# An antibody against a charged, helical face of a nucleotidyltransferase

The site on this Flavobacteriales nucleotidyltransferase posed a problem of mixed chemistry. Its helices set lysines and acidic residues among aromatic rings and leucines, so an antibody Fv had to cover nonpolar surface while accommodating charges of both signs.

Target sequence: MELDIRYKQRFANYTKALEQLKKALYYFEENAKNEKNDFLEIIGISVIKSFEFSFELAWNLMKDYATYQGITNVAGSRDAIREAFAMGLINEKNQMIWREMIISRNQSSHTYNQSTATDILKKIKEDYLFAFQDFEEKMKPLSQ

Starting Fv: VH: EVQLQQSGAELVKPGASVKLSCTASGFIFTKFTMHWVKQRPEQGLEWIGRIHLRSGEIKYDPKFQGKATITADTSSNSAYLQLSSLTSEDTAVYYCSRSTEYDIIDYWGQGTLVTVSA VL: DIQMTQSPSSLSASLGGKVTITCKASQDVVSRLAWYQHKPGKGPRLLIHYADVLRPGIPSRFSGSGSGRDYSFSISNLEPEDIATYYCLQTFYGVTFGGGTKLEIK

Backbone model:
């Protein structure tokens, strides 16, 4: 019965997507240590696709939880992030990082080049992963 | 080379406190999470808690709330475990370990034996 | 709170043989599962993480598999150095070790 609630089902999918992102990042960094790795670009694409999935699931989870709490008019990712901050699901430091994810998500789906991919990969490793993990920890007790 | 060097064995009396240390080298200490793990004789490994060095956040297993205090000193690359109100149940080997940003506990110290004896 | 049920608690096997150890989680741990080797006087040694990813430098005769709540760990071509206690560890819902498996070689 708990998994029949929309945001709890969304949370289950979010955790699976985040684990795929972590695994992809692990392989990306292990292969980057080998400076001549023909697979590094392919693994990098996998990391970016996993980021896209994780981000889409995350903001829809924020929206689904807001709806469960009676909050309406959450139209997109920017609204969902604002409401998640207001509900204490993300902290002030991570709010700016979540907004940067919107930019990276748009760049990854509309224009692809190696420079853009390299910048997004760096942000995923340095900032986005931690924001995803923090949000996962906030949602765990709410989704049990 | 990643190394976690733990302090030496301790023989302590019931009711006292003890503070164990774990000194890190070969990596950027503040980028990792440090864990403490207990192993009693003939029993398995029990997680005590962790300190996330980037944020300073500390989390304990409920069984060790009030028993264990985890601290760290980034200037000496050291993590500490303080155990209070010692009883015979606290006789164990205590391990420190680190976890990566991918939540992989990949390196462990050699362990510190704490013996609580009257 | 997550329970990790590791089986068997002990086993004895012949050199060159194969053994399999299992861990069952009380909830889905999303492959956030690792396997450790522990010998007396030393800290535990990471063998496998993410259920099936072999750590660099670990011999390929060690392997892991599983997903969800059910995980397995195997050692093939057993060698004397494999005498140890083996533990699974989940890190999705906090941190919980399995009960351990003592491996002896007869």
């Amino acid at each position: 019965m708990e998994l029949d609630i929309r945001y709890k089902q969304r949370f289950a999918n979010y955790t699976k997507a985040l684990e795929q992102l972590k695994k992809a990042l692990y392989y990306f960094e292990e292969n980057a240590k080998n400076e001549k790795n023909d697979f590094l670009e392919i693994i990098g694409i996998s990391v970016i696709k996993s980021f896209e999935f994780s981000f889409e699931l995350a903001w829809n989870l924020m929206k689904d939880y807001a709806t469960y709490q009676g909050i309406t008019n959450v139209a997109g990712s920017r609204d969902a992030i604002r409401e998640a901050f207001a509900m204490g699901l993300i902290n002030e430091k991570n709010q700016m990082i979540w907004r940067e994810m919107i930019i990276s998500r748009n760049q990854s789906s509309h224009t692809y080049n190696q420079s853009t991919a390299t910048d997004i990969l760096k942000k995923i490793k340095e900032d986005y992963l931690f924001a995803f993990q923090d949000f996962e920890e906030k949602m765990k007790p709410l989704s049990q | 080379e990643v190394q976690l060097q733990q302090s030496g064995a301790e023989l302590v009396k019931p009711g006292a406190s003890v503070k164990l240390s774990c000194t890190a080298s070969g990596f950027i200490f503040t980028k990792f999470t440090m864990h403490w793990v207990k192993q009693r004789p003939e029993q398995g490994l029990e997680w005590i808690g962790r300190i996330h060095l980037r944020s300073g956040e500390i989390k304990y297993d409920p069984k060790f709330q009030g028993k264990a205090t985890i601290t760290a000193d980034t200037s000496s690359n050291s993590a500490y475990l303080q155990l209070s109100s010692l009883t015979s149940e606290d006789t164990a080997v205590y391990y420190c370990s680190r976890s990566t940003e991918y939540d992989i506990i990949d390196y462990w110290g050699q362990g510190t034996l704490v013996t609580v004896s009257a | 709170d997550i329970q990790m049920t590791q089986s068997p608690s002990s086993l004895s096997a012949s050199l060159g043989g194969k053994v399999t150890i299992t861990c069952k989680a009380s909830q889905d741990v999303v492959s956030r599962l690792a396997w450790y080797q522990h010998k007396p006087g030393k800290g535990p040694r990471l063998l496998i993480h993410y259920a099936d990813v072999l750590r660099p430098g670990i011999p390929s005769r060690f392997s892991g598999s599983g997903s969800g709540r059910d995980y397995s760990f195997s050692i093939s071509n057993l060698e004397p150095e494999d005498i140890a206690t083996y533990y699974c560890l989940q890190t999705f819902y906090g941190v919980t070790f399995g009960g351990g498996t003592k491996l002896e070689i007869k």

Numbering runs sequentially along each chain, without an antibody numbering scheme. All structures and binding effects here were computed, and only experiments could confirm them.

## The aromatic contacts and their neighbours

The first mutant changed light-chain Y to A at position 50, and modelled binding fell far below that of the starting design, then the running best. This CDR-L2 tyrosine had lain against target K22, K23 and Y26. A methyl group could hardly cover the same ring and lysine stems, which may explain why no reliable complex emerged.

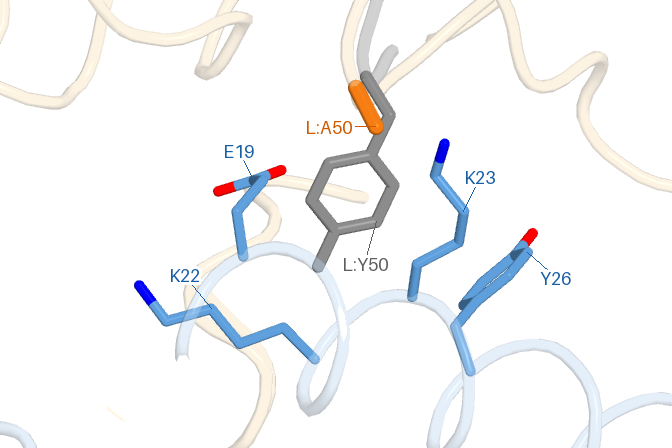
Light-chain Y to A at position 50 near target K22, K23 and Y26, with the old side chain gray, the new one orange and target residues blue. Throughout, dashed lines are the polar contacts of just the one model drawn; the description keeps to bonds found in a majority of the models.

Heavy-chain E to M at position 101, with light-chain H to Y at position 49, was predicted to reduce affinity. In CDR-H3, methionine escaped the repulsion from target E29 and reached L129, but gave up a salt bridge to K125. The framework tyrosine still touched target Y26, without histidine's hydrogen bond, and light-chain V53 lost target Y27. Either substitution could have been responsible.

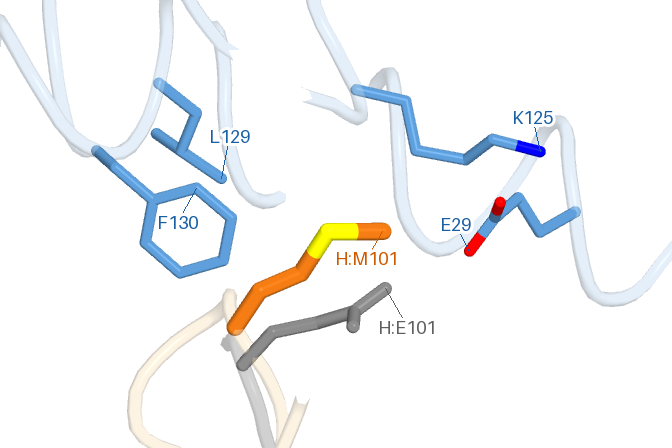
Heavy-chain E to M at position 101, with target E29, K125, L129 and F130.

A mutant combining heavy-chain Y to S at position 102 and light-chain R to L at position 32 was expected to finish far behind the running best. The CDR-H3 tyrosine had contacted target L25, Y26, K125 and L129 and hydrogen-bonded to E29, while the CDR-L1 arginine had paired with target E19. Losing bulk and an ion pair together plausibly explained why the mutant could not be placed with confidence.

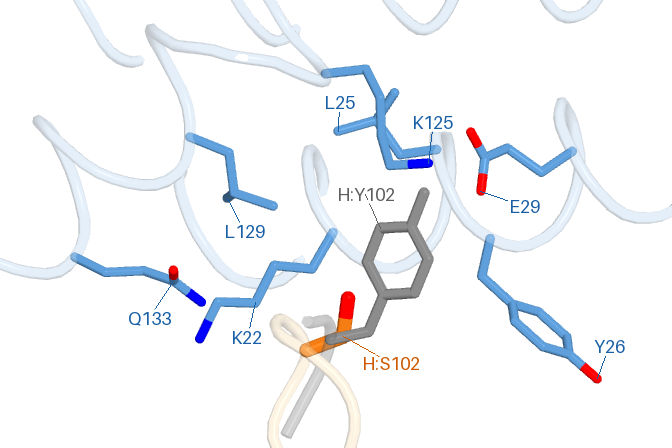
Heavy-chain Y to S at position 102, overlaid on the earlier pose near target L25, Y26, E29 and L129.

Modelled binding also dropped steeply with heavy-chain Y to D at position 102, light-chain R to L at position 32 and light-chain V to I at position 53. No dependable pose was found. Aspartate would have brought a charge near target leucines and E29, but the arginine was again missing and the valine against target Y27 had changed too, so blame could not be assigned.

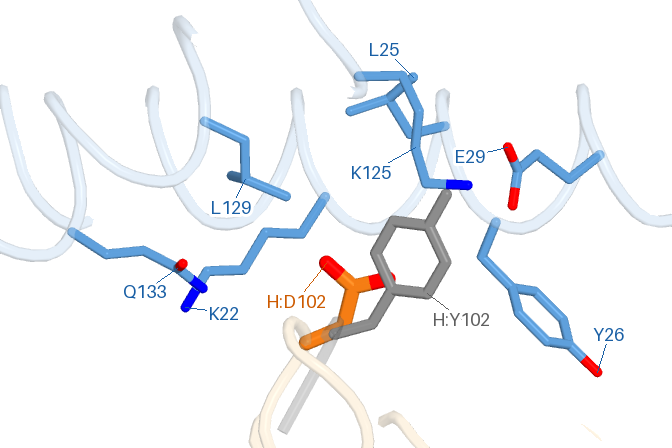
Heavy-chain Y to D at position 102, overlaid on the earlier pose near target L25, Y26 and E29.

Heavy-chain R to F at position 54, with light-chain Y to R at position 50, was predicted to reduce affinity greatly. The CDR-H2 arginine had rested on target F130. With no trustworthy structure, one could only infer that trading the light-chain ring for a positive charge beside target K22 and K23 contributed.

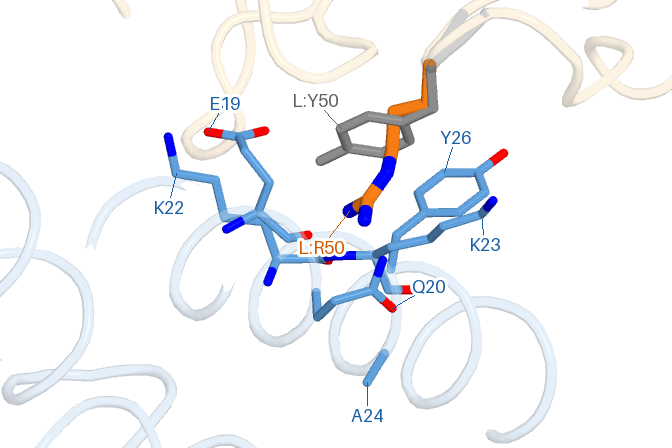
Light-chain Y to R at position 50, overlaid on the earlier pose near target K22, K23 and Y26.

## CDR-H3 and the flanking light-chain loops

Heavy-chain E to V at position 101, heavy-chain I to V at position 104 and light-chain F to S at position 92 together came out far behind in the prediction, with no settled pose. The original residues had, respectively, paired with target K125, touched Y26, and covered T15 and K140. Each replacement was smaller, so the loss may have been cumulative.

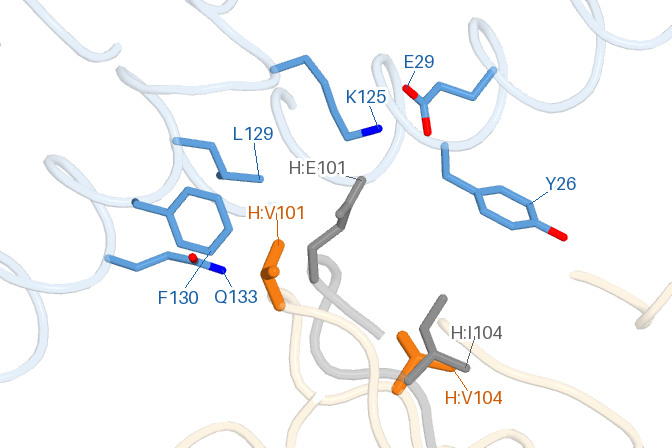
Heavy-chain E to V at position 101 and I to V at position 104, overlaid on the earlier pose near target Y26, K125 and F130.

With heavy-chain Y to L at position 102 and light-chain Y to D at position 93, modelled binding rose, and this mutant became the running best. Leucine gave up target E29, K125 and L129 but fitted against K22, L25 and Y26, suggesting that a nonpolar side chain sufficed without a ring. In CDR-L3, a tyrosine that grazed target K140 and Q144 became an aspartate near E137, a like charge that offered no obvious benefit. The individual contributions remained unresolved.

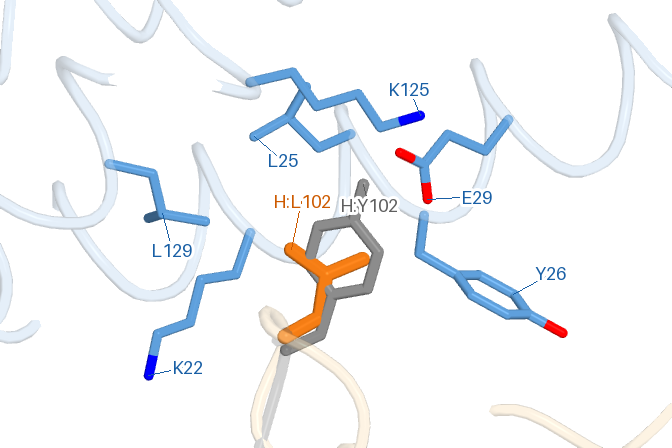
Heavy-chain Y to L at position 102, with target K22, L25, Y26 and E29.

Three light-chain substitutions, D to Y at position 28, V to S at position 30 and V to S at position 53, were predicted to weaken binding severely. The aspartate had only brushed target K16, but the valines had covered T15 and K16, and Y26 and Y27, respectively. Small polar serines probably served those surfaces poorly, although no reliable pose was available to show it.

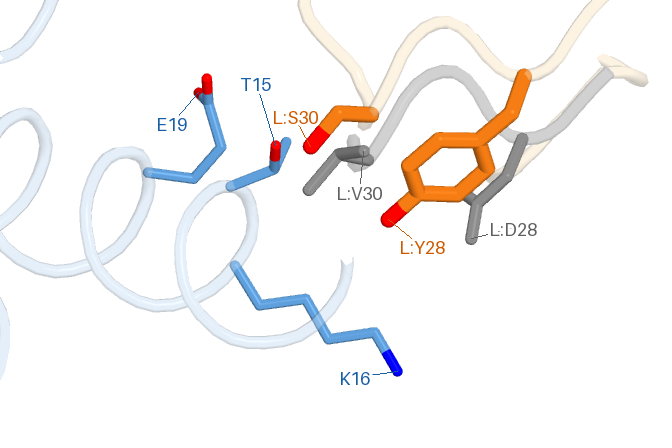
Light-chain V to S at position 30 and D to Y at position 28, with target T15, K16 and E19.

Heavy-chain D to V at position 103 was expected to fall far behind the running best, and its binding mode was uncertain. Aspartate had formed a salt bridge with target K22 and a hydrogen bond with Q133. Valine's side chain could make neither, so this single substitution argued for a polar, probably acidic, partner there.

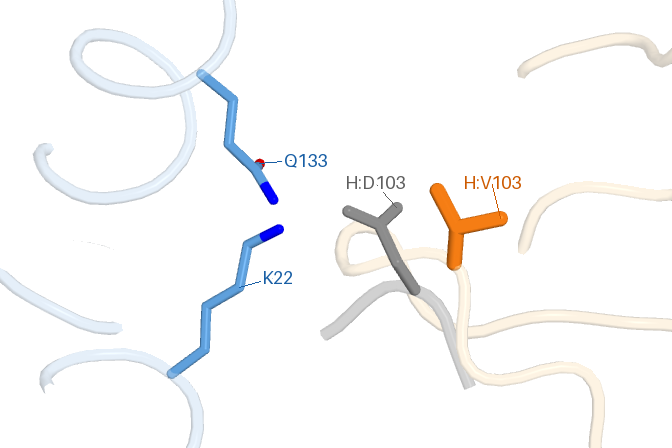
Heavy-chain D to V at position 103, overlaid on the earlier pose near target K22 and Q133.

Heavy-chain E to Q at position 101 and L to M at position 102 moved modelled binding upward, and both were carried forward. Glutamine kept the backbone hydrogen bond to target Q133, and by this stage the glutamate had no salt bridge to lose. Methionine retained leucine's contacts and reached target L129. Elsewhere, heavy-chain R54 gained a salt bridge to target D127, although heavy-chain E57 neared the like-charged D134 and light-chain V53 left Y26. Neither substitution could be credited alone.

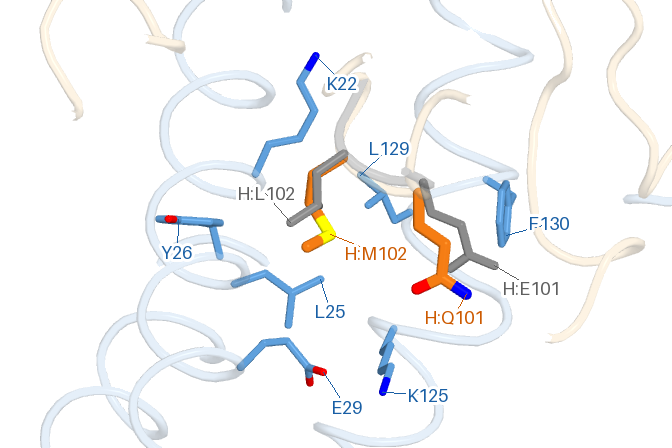
Heavy-chain E to Q at position 101 and L to M at position 102, with target L25, Y26, K125 and L129.

## In and around the light-chain contact surface

Light-chain Y to D at position 50 was predicted to reduce affinity sharply. Tyrosine had spanned target E19, K22, K23 and Y26, whereas aspartate touched only Y26. The pose shifted, and despite new contacts elsewhere, heavy-chain R54 left target F130 and heavy-chain M102 left K22. Alongside the alanine and arginine mutants, this suggested that the broad ring mattered more than a charge complementing the lysines.

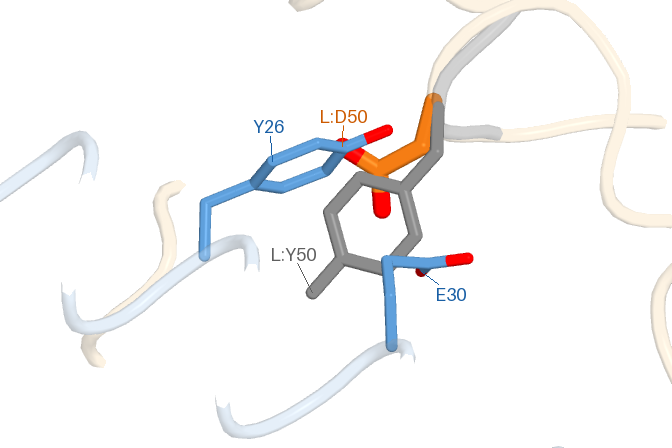
Light-chain Y to D at position 50 near target Y26 and E30, with the earlier binder overlaid on the new pose.

Light-chain D to S at position 93 finished far behind the running best in the calculation. Serine removed the apparent repulsion from target E137 and only grazed K140, while light-chain V30 lost target T15. These modest changes did not explain so large a drop.

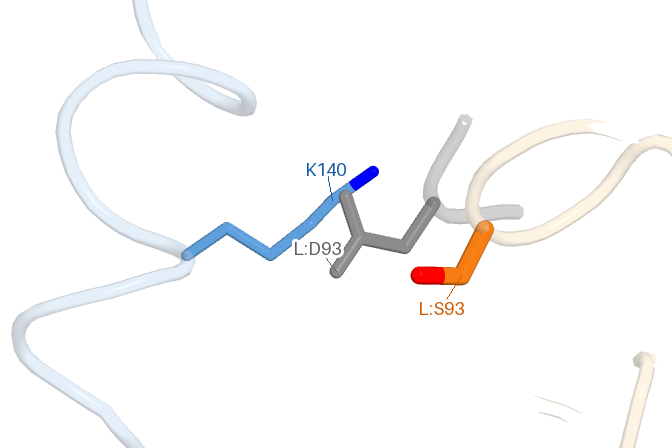
Light-chain D to S at position 93, with target K140.

Modelled binding improved with light-chain L to F at position 33, giving a new running best. Neither side chain made steady contact with the target, but heavy-chain H52 now touched target F130. The larger CDR-L1 residue may have acted indirectly, through packing within the Fv.

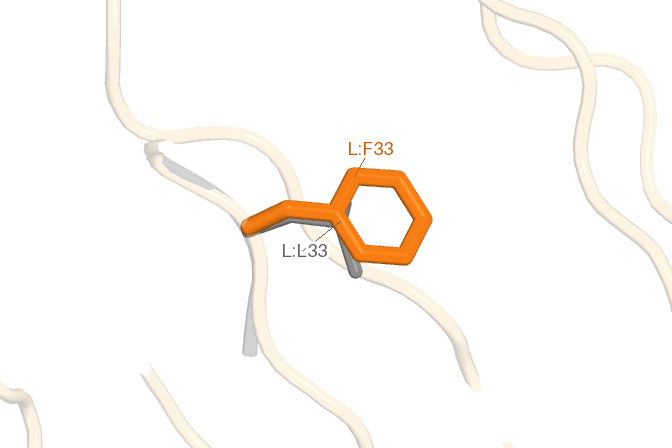
Light-chain L to F at position 33, with no target residue close enough to draw.

## CDR-H2, CDR-L2 and the residues between them

Heavy-chain H to Q at position 52, heavy-chain M to L at position 102 and light-chain T to N at position 91 were together predicted to enhance affinity, and all were kept. Glutamine stayed on target F130, leucine gave up L129, and light-chain position 91 still had no lasting target contact. Light-chain Y50 traded a hydrogen bond to the backbone of target K22 for packing against that residue, light-chain V53 regained target Y26, and light-chain D93 no longer sat near target E137. The gain may have reflected this general resettling.

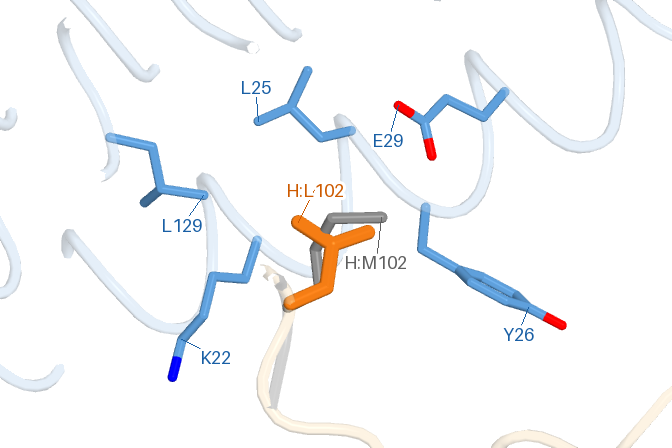
Heavy-chain M to L at position 102, with target K22, L25, Y26 and L129.

Light-chain D to Y at position 52 was expected to trail the running best by a wide margin. Aspartate had made a salt bridge with target K23, which tyrosine scarcely reached. A new contact between heavy-chain Q101 and target F130 apparently could not repay the lost ion pair.

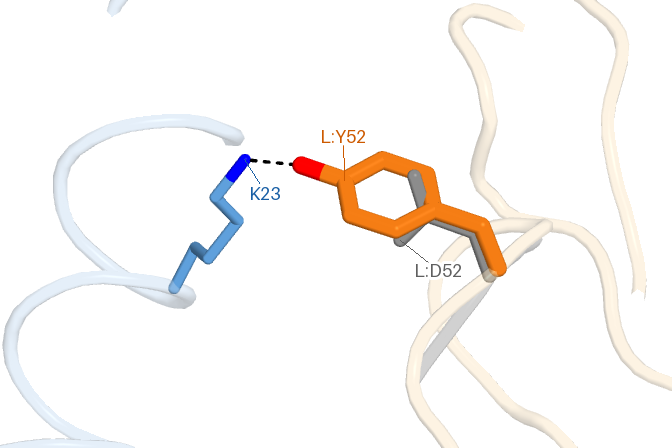
Light-chain D to Y at position 52, with target K23.

With heavy-chain S to L at position 55 and E to R at position 57, modelled binding stayed about level, and neither substitution was adopted. Leucine added target N91 and K93 to serine's contact with F130. Arginine turned repulsion from target D134 into a salt bridge, but approached K138, and heavy-chain K59 lost its bridge to target E137. Gains and losses seemed to cancel.

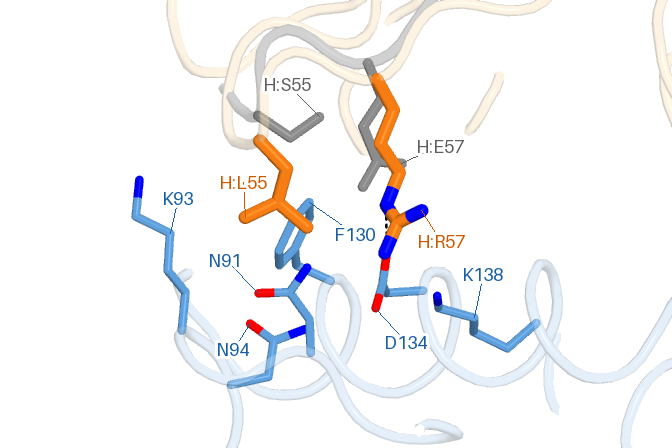
Heavy-chain S to L at position 55 and E to R at position 57, with target N91, K93, F130, D134 and K138.

## What the target wants

The best design carried heavy-chain Q52, Q101 and L102 and light-chain F33, N91 and D93. It was predicted to bind far better than the start, with a confidently modelled interface.

Final Fv: VH: EVQLQQSGAELVKPGASVKLSCTASGFIFTKFTMHWVKQRPEQGLEWIGRIQLRSGEIKYDPKFQGKATITADTSSNSAYLQLSSLTSEDTAVYYCSRSTQLDIIDYWGQGTLVTVSA VL: DIQMTQSPSSLSASLGGKVTITCKASQDVVSRFAWYQHKPGKGPRLLIHYADVLRPGIPSRFSGSGSGRDYSFSISNLEPEDIATYYCLQNFDGVTFGGGTKLEIK

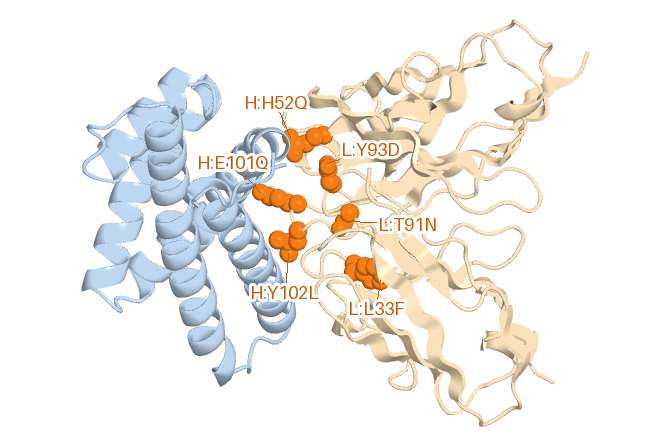
The final complex, with the target pale blue, the binder pale orange and side chains that differ from the start as orange spheres.

The predictions favored nonpolar cover around target Y26, supplied by the ring of light-chain Y50 and by leucine or methionine at heavy-chain position 102. They also favored acids facing the neighbouring lysines: heavy-chain D103 for target K22, and light-chain D52 for target K23. Aspartate was preferred to serine at light-chain position 93, and phenylalanine to leucine at light-chain position 33, for reasons the contacts left unclear.

Other features were supported only by combined substitutions. These included light-chain R32 against target E19, light-chain H49 hydrogen-bonded to target Y26, heavy-chain R54 across target D127 and F130, and the nonpolar light-chain V30, V53 and F92. Neutral glutamine appeared to suit heavy-chain position 101.

The predictions argued against shrinking or charging light-chain Y50, removing either lysine-paired aspartate, and probably placing small polar residues at heavy-chain position 102. On this crowded, charged surface, a new salt bridge was not enough to secure a predicted gain when a neighbouring one was lost.